Substitutions in a nanobody against a glutathione S-transferase

The target is a glutathione S-transferase from Mycobacteriales, possibly a single domain of it: MDAPDTAIPNAHKLVHMCTRDEWDRARAAGDRRPESLEAEGFVHLSAPRQVHLPANRLFSGRDDVVLLWLDPELLGAPVKWEPGVPSDPESMRFPHLYGPLPTRAVVSVSAYRPGPDGSYPELSE

The starting nanobody, numbered sequentially rather than by an antibody scheme, is: EVKLVESGGGLVQPGGSLRLSCAASGFSISGYLMGWYRQTPGKQRDLVADIAINGFTFYGDSVKGRFTISRDNTKNTVYLQMNSLKPEDTAVYYCARLEASSGSFRPYWGQGTQVTVSS

Predicted structure:
Amino acid sequence: MDAPDTAIPNAHKLVHMCTRDEWDRARAAGDRRPESLEAEGFVHLSAPRQVHLPANRLFSGRDDVVLLWLDPELLGAPVKWEPGVPSDPESMRFPHLYGPLPTRAVVSVSAYRPGPDGSYPELSE
Amino acid sequence: EVKLVESGGGLVQPGGSLRLSCAASGFSISGYLMGWYRQTPGKQRDLVADIAINGFTFYGDSVKGRFTISRDNTKNTVYLQMNSLKPEDTAVYYCARLEASSGSFRPYWGQGTQVTVSS
């Protein structure tokens, strides 16, 4: 059944930010293994409503960022909601995937660009 | 050589104000996420505030509404205006240069400046 205006709500998905080149490599490899996986043991994810926060903090000045929209049921490893780094506030939690990000979990890819003021916009419903 | 020098700390009574400065050399702050952190003995450094290349600011929960981070790229300096200070704000405050790409947390720390809030 195709339901374009009532498709599965984005609020039920997770997102992962990377560059377009990083996505191209992940598609060829079947998964994404960012530096954080080896260094920290997990892949950084976000809920859609919060992704503008790490985008503005960490991805400022880029024009090549994409959002990988993820079906949480297809991730295949535990997801824990934790501060982005230990020094960040306890109230600000992000999903961390404790394993590589499989490309089969990616249900769509969209460009994520700053607006004219250089800020990444909050994603609207 | 990359160098961050904090100043402006000191002793202040509750409800008072202080303005911290972080003078950077060896690089331009305009290209980096810059931040203020604080640490009490026996605890890890906690985020106070940071300011991104595009001017986006982010604050720790306990300081939001009371502290303001700002930058002056022409003076290569980051500031922290601290208002309505509380005894719980007593800490060593550190300026940090943070990596602004790949989602990695890789701070370069300054020497720190002591802030003591006490009656």

All structures and outcomes here come from comparing computed models, and none has been measured.

The first mutant carries Asn54Asp in CDR2, where the asparagine lies against target Ser60 and hydrogen-bonds to target Asn56 and the Gly118 backbone. Relative to the starting design, the substitution is predicted to be highly detrimental to binding. No reliable pose emerges. Aspartate has nearly the same shape, so the likely trouble is its charge or the loss of the amide's hydrogen-bond donor. The starting design remains the current lead.

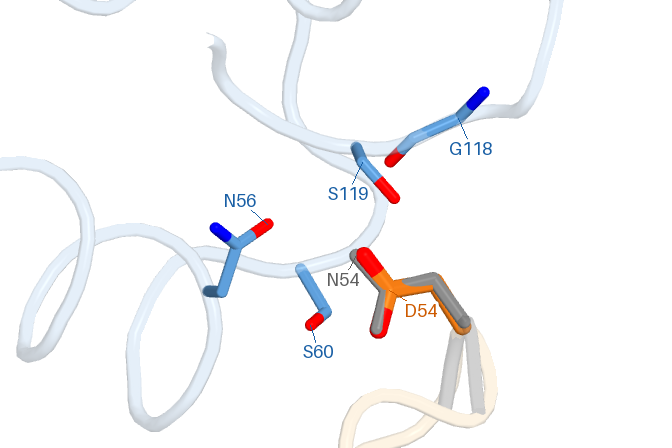
Asn54Asp overlaid on the starting pose, with the old side chain gray, the new one orange, and target Asn56, Ser60 and Gly118 blue. In every panel, a dashed line is a polar contact in that particular model; the discussion ignores those that don't recur across predictions.

Phe56Leu/Ala100Ile alters a CDR2 ring resting on target Asn56 and Arg57, and a CDR3 alanine that just grazes target Leu58. Given this pair, the nanobody is expected to bind much worse. Its placement becomes uncertain. Leucine may cover the arginine less well than a flat ring does, but either substitution could be responsible.

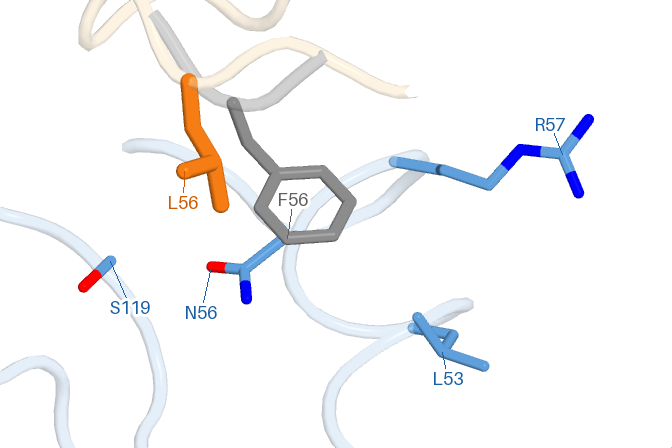
Phe56Leu beside target Leu53, Asn56 and Arg57.

Leu33Glu replaces a CDR1 leucine in marginal contact with target Arg57 and Leu58. Here the prediction is that binding is sharply down. The complex has no dependable geometry. Although the nearby arginine might seem to invite an acid, a carboxylate may lose water here without gaining a well-aligned salt bridge.

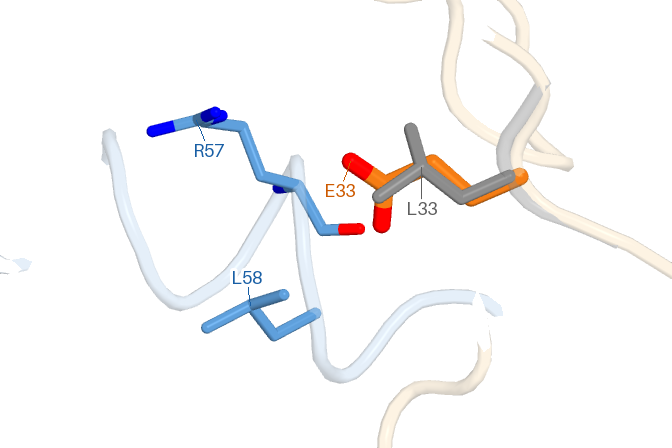
Leu33Glu overlaid on the starting pose, near target Arg57 and Leu58.

Leu33Pro/Phe105Arg changes that same leucine along with a CDR3 phenylalanine that sits on target Val85. As modelled, this mutant binds far more weakly than the current lead. It finds no convincing pose. Proline could distort the backbone, and arginine puts a charge at a nonpolar contact, but the two effects cannot be separated.

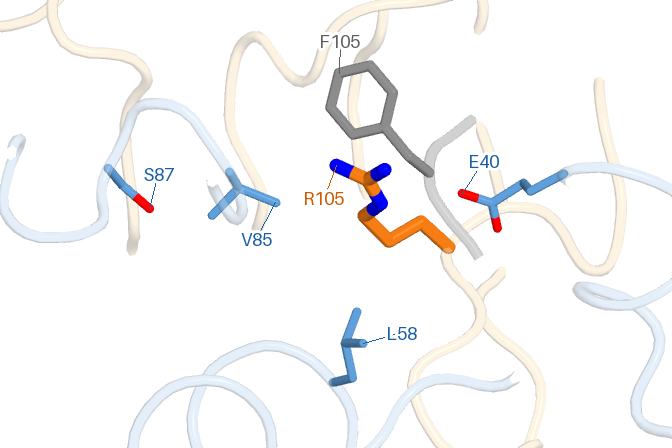
Phe105Arg with target Glu40, Leu58, Val85 and Ser87.

Phe105Leu/Arg106Glu replaces the ring on target Val85 and the neighboring binder arginine, which forms a salt bridge with target Glu35. Predicted affinity is far lower than the current lead's. The new contacts cannot be assigned with confidence. Turning an ion pair into two facing acids is a plausible cause, though the smaller side chain at 105 may contribute.

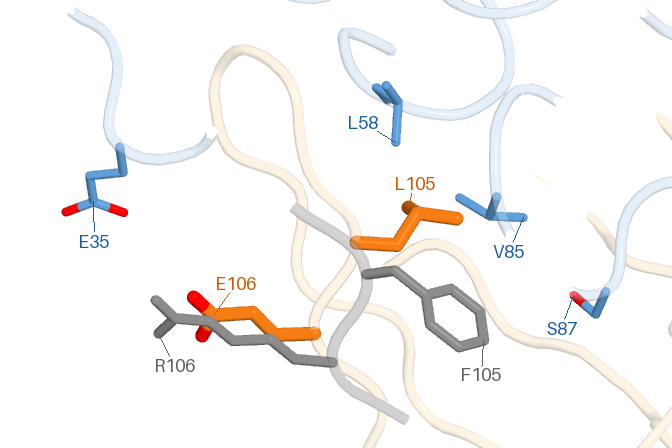
Phe105Leu/Arg106Glu with target Glu35, Leu58 and Val85.

Ala100Tyr/Ser102Asp changes two CDR3 residues, the alanine that skims target Leu58 and a serine with no consistent partner. Relative to the current lead, the pair is predicted to be strongly beneficial for binding. Tyr100 lies against target Leu58 and Phe59. Asp102 forms a salt bridge with target Arg32, rests on target Pro34 and Glu35, and makes main-chain hydrogen bonds with target Glu35 and Ser36. Elsewhere, binder Asn54 gains hydrogen bonds to target Ser60, and binder Asp61 to the target's Ser91 backbone. Filling a hydrophobic patch and anchoring the loop apparently outweigh placing an acid near target Glu22 and Glu35, though neither substitution can take the credit alone. This mutant becomes the current lead.

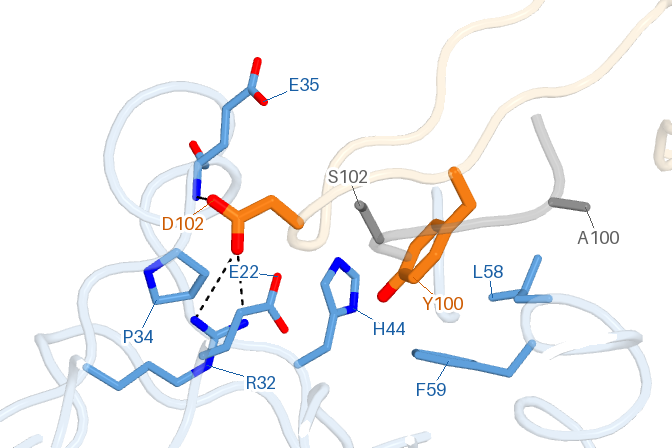
Ala100Tyr/Ser102Asp among target Arg32, Pro34, Glu35, Leu58 and Phe59.

On that background, Leu33Asp replaces the leucine at the fringe of target Arg57 and Leu58. With it, the nanobody is expected to bind much worse. As with glutamate, there is no trustworthy pose, which suggests that this position prefers a nonpolar side chain to an acid of either length.

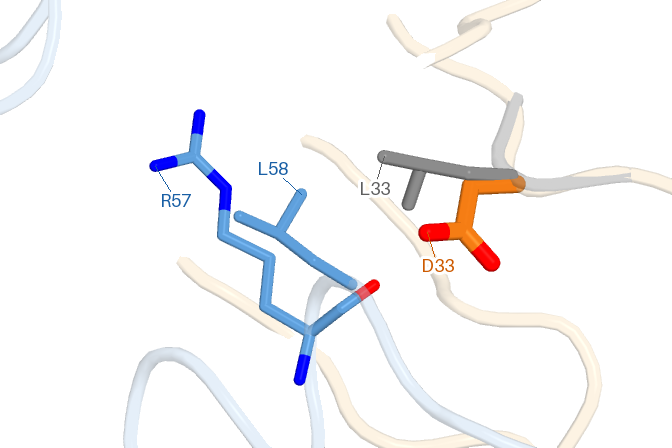
Leu33Asp overlaid on the lead's pose, near target Arg57 and Leu58.

Leu33Glu/Phe58Ile pairs the earlier glutamate with a change to the CDR2 ring that contacts target Arg57, Pro89 and Met92. The computed call is that binding is steeply down, and the docking is unresolved. Leu33Glu was damaging alone in the starting design and may explain this, so we learn little about isoleucine.

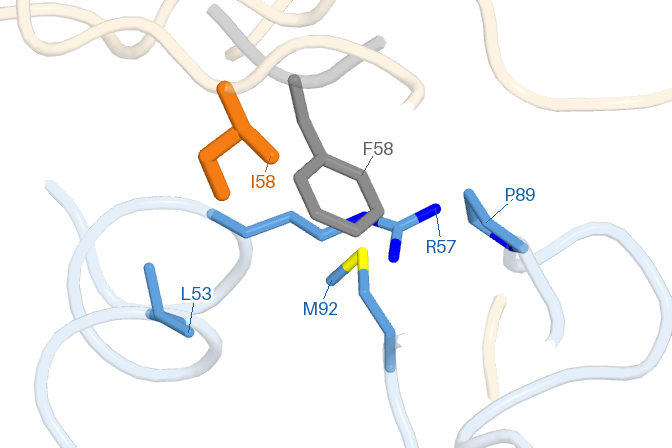
Phe58Ile with target Arg57, Pro89 and Met92.

Ala52Trp enlarges a CDR2 alanine that sits against target Arg57. In the model, this mutant binds far more weakly than the current lead. The indole reaches target Ala3, Leu53, Asn56 and Arg57, and binder Leu33 and Ile53 gain contacts. However, binder Asp50 loses its packing against target Arg57, and binder Gln44 lets go of target Pro86. The bulky ring probably shifts the whole nanobody, costing more than the added contacts return.

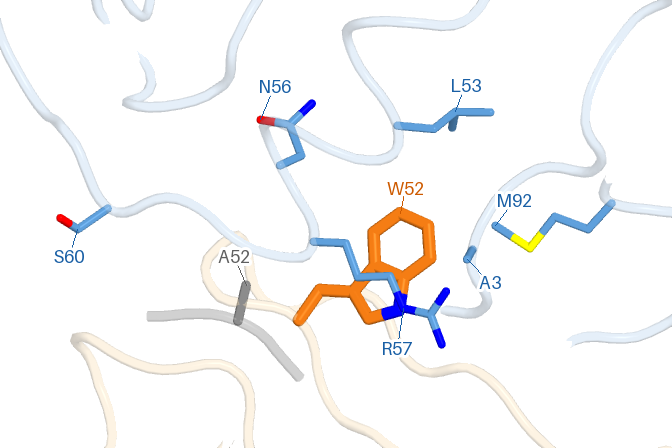
Ala52Trp among target Ala3, Leu53, Asn56 and Arg57.

Ser104Leu replaces a CDR3 serine that touches target Glu35. Against the current lead, predicted affinity is higher. Leucine keeps that contact and extends along the target helix to Ser36, Ala39 and Glu40, probably burying surface that serine is too short to cover. It is carried forward into the current lead.

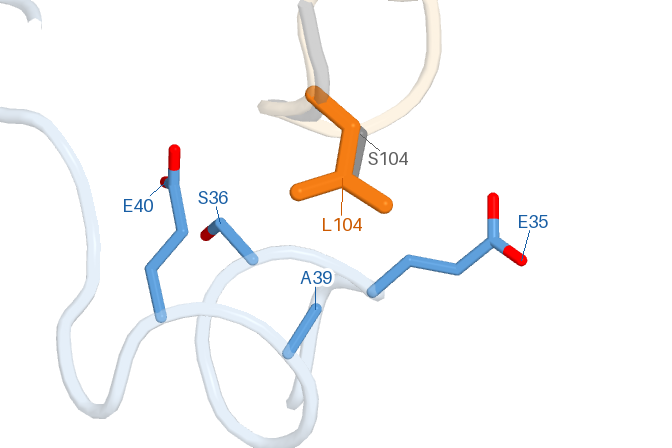
Ser104Leu beside target Glu35, Ser36, Ala39 and Glu40.

Tyr59His/Tyr100Met exchanges two binder tyrosines, the first brushing target Pro89 and the second seated on target Leu58 and Phe59. Relative to the current lead, this is predicted to be very detrimental to binding. His59 has no stable partner, and Met100 only just reaches target Leu58. Binder Leu104 also slips off target Ser36, and binder Phe105 off target Leu58. The ring at 100 may therefore brace the rest of CDR3, although a cost from histidine cannot be excluded.

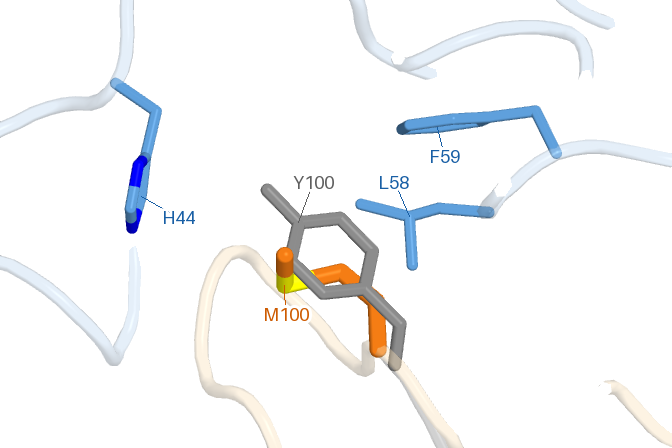
Tyr100Met with target His44, Leu58 and Phe59.

Phe58Met swaps the ring on target Arg57, Pro89 and Met92 for a flexible thioether. Given this substitution, the nanobody is expected to bind better. Methionine keeps the same partners, and binder Leu33 now settles against target Arg57. A pliable chain may allow a closer fit, though the contacts change too little to be sure. The current lead now includes Met58.

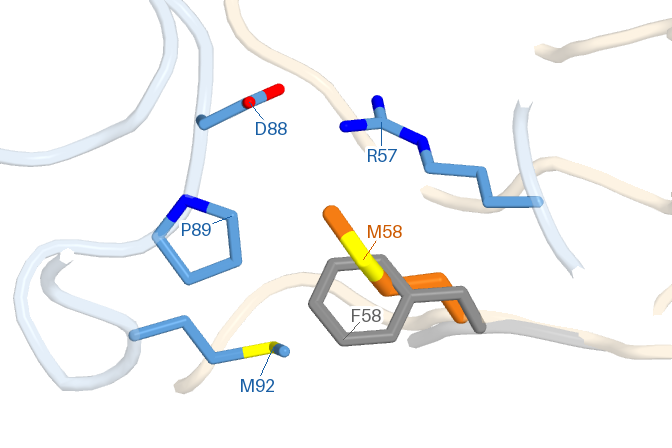
Phe58Met with target Arg57, Asp88, Pro89 and Met92.

Asn54Asp comes up again, with the asparagine now hydrogen-bonded to target Ser60 as well as Asn56 and the Gly118 backbone. The prediction is that binding is far down, again without a credible pose. The gains elsewhere do not appear to make the neutral amide dispensable.

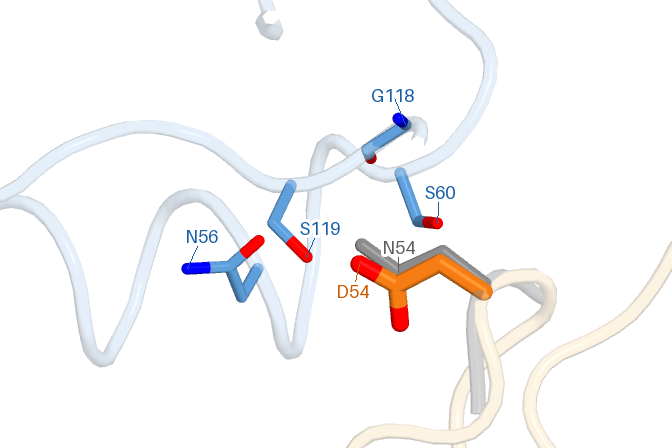
Asn54Asp overlaid on the lead's pose, near target Asn56, Ser60 and Gly118.

Asp102Glu lengthens the acid that pairs with target Arg32 and holds the target backbone at Glu35 and Ser36. As modelled, this mutant binds about as strongly as the current lead. Glutamate keeps the backbone hydrogen bonds and loses target Arg32 and Pro34, but its charge also moves away from target Glu35. These changes may cancel, or the backbone bonds may matter most. Asp102 stays.

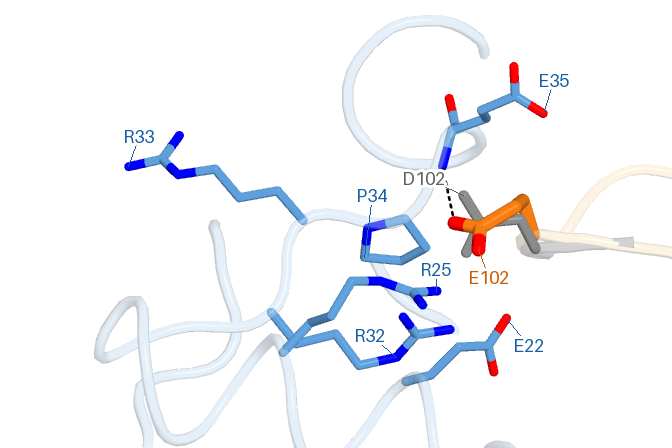
Asp102Glu among target Glu22, Arg32, Pro34 and Glu35.

Tyr100Asp changes only the ring lying on target Leu58 and Phe59. Predicted affinity is much lower than the current lead's, and no well-defined complex results. A short, charged side chain is presumably a poor partner for those hydrophobic residues.

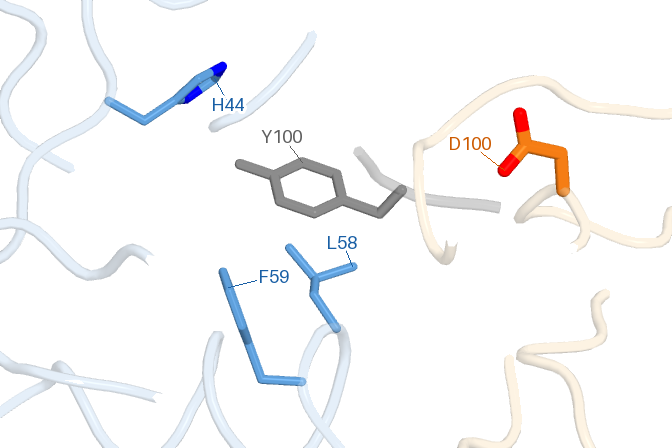
Tyr100Asp overlaid on the lead's pose, near target His44, Leu58 and Phe59.

Arg106Lys exchanges the basic residue that pairs with target Glu35. Relative to the current lead, it is predicted to be neutral for binding. Lysine makes the same salt bridge, so the positive charge seems to matter more than the group carrying it. Arg106 is retained.

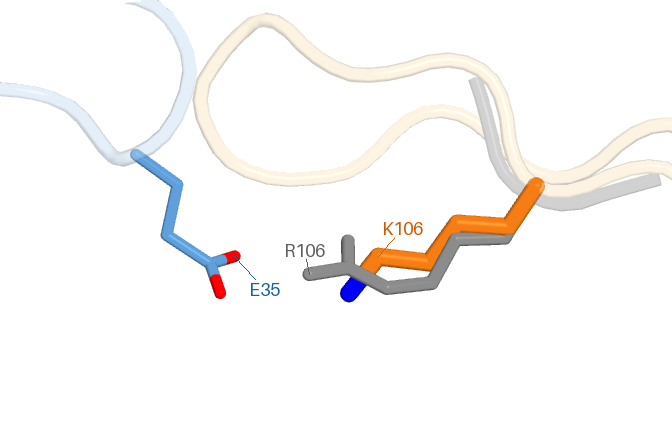
Arg106Lys with target Glu35.

The best design overall is Phe58Met/Ala100Tyr/Ser102Asp/Ser104Leu, which has a confidently modelled interface and is predicted to bind far better than the start. Its sequence is: EVKLVESGGGLVQPGGSLRLSCAASGFSISGYLMGWYRQTPGKQRDLVADIAINGFTMYGDSVKGRFTISRDNTKNTVYLQMNSLKPEDTAVYYCARLEYSDGLFRPYWGQGTQVTVSS

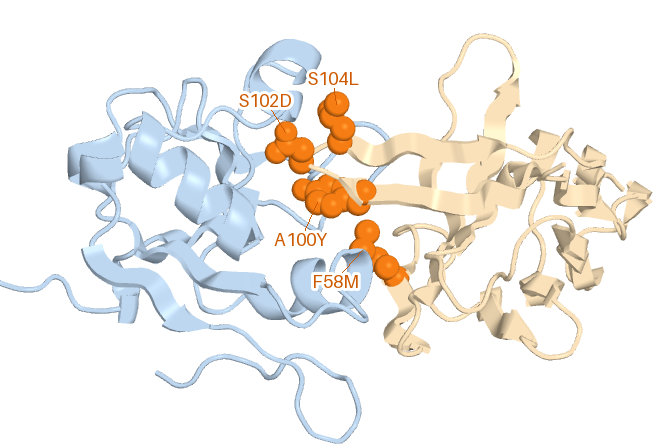
The whole final complex, with the target pale blue, the nanobody pale orange, and side chains that differ from the start as orange spheres.

The predictions favor a binder that surrounds target Arg57, with Asp50 supplying the countercharge and Leu33, Ala52, Phe56, Met58 and Phe105 packing around it. Methionine is preferred to phenylalanine at 58, and position 54 calls for a neutral amide facing target Asn56, Ser60 and Gly118. The nanobody's framework residues Tyr37, Gln44, Leu47 and Asp61 hold the target loop from Pro86 to Ser91, though none was varied.

In CDR3, the models favor an aromatic ring at 100 for target Leu58 and Phe59, either acid at 102 with its backbone bonded to target Glu35 and Ser36, leucine at 104 along that helix, and a positive charge at 106 for target Glu35. They argue against acids at binder positions 33, 54 and 100, and against tryptophan's bulk at 52. Proline at 33, charge reversal at 106 and loss of the rings at 56 or 105 also deserve caution, although each was seen only alongside another substitution.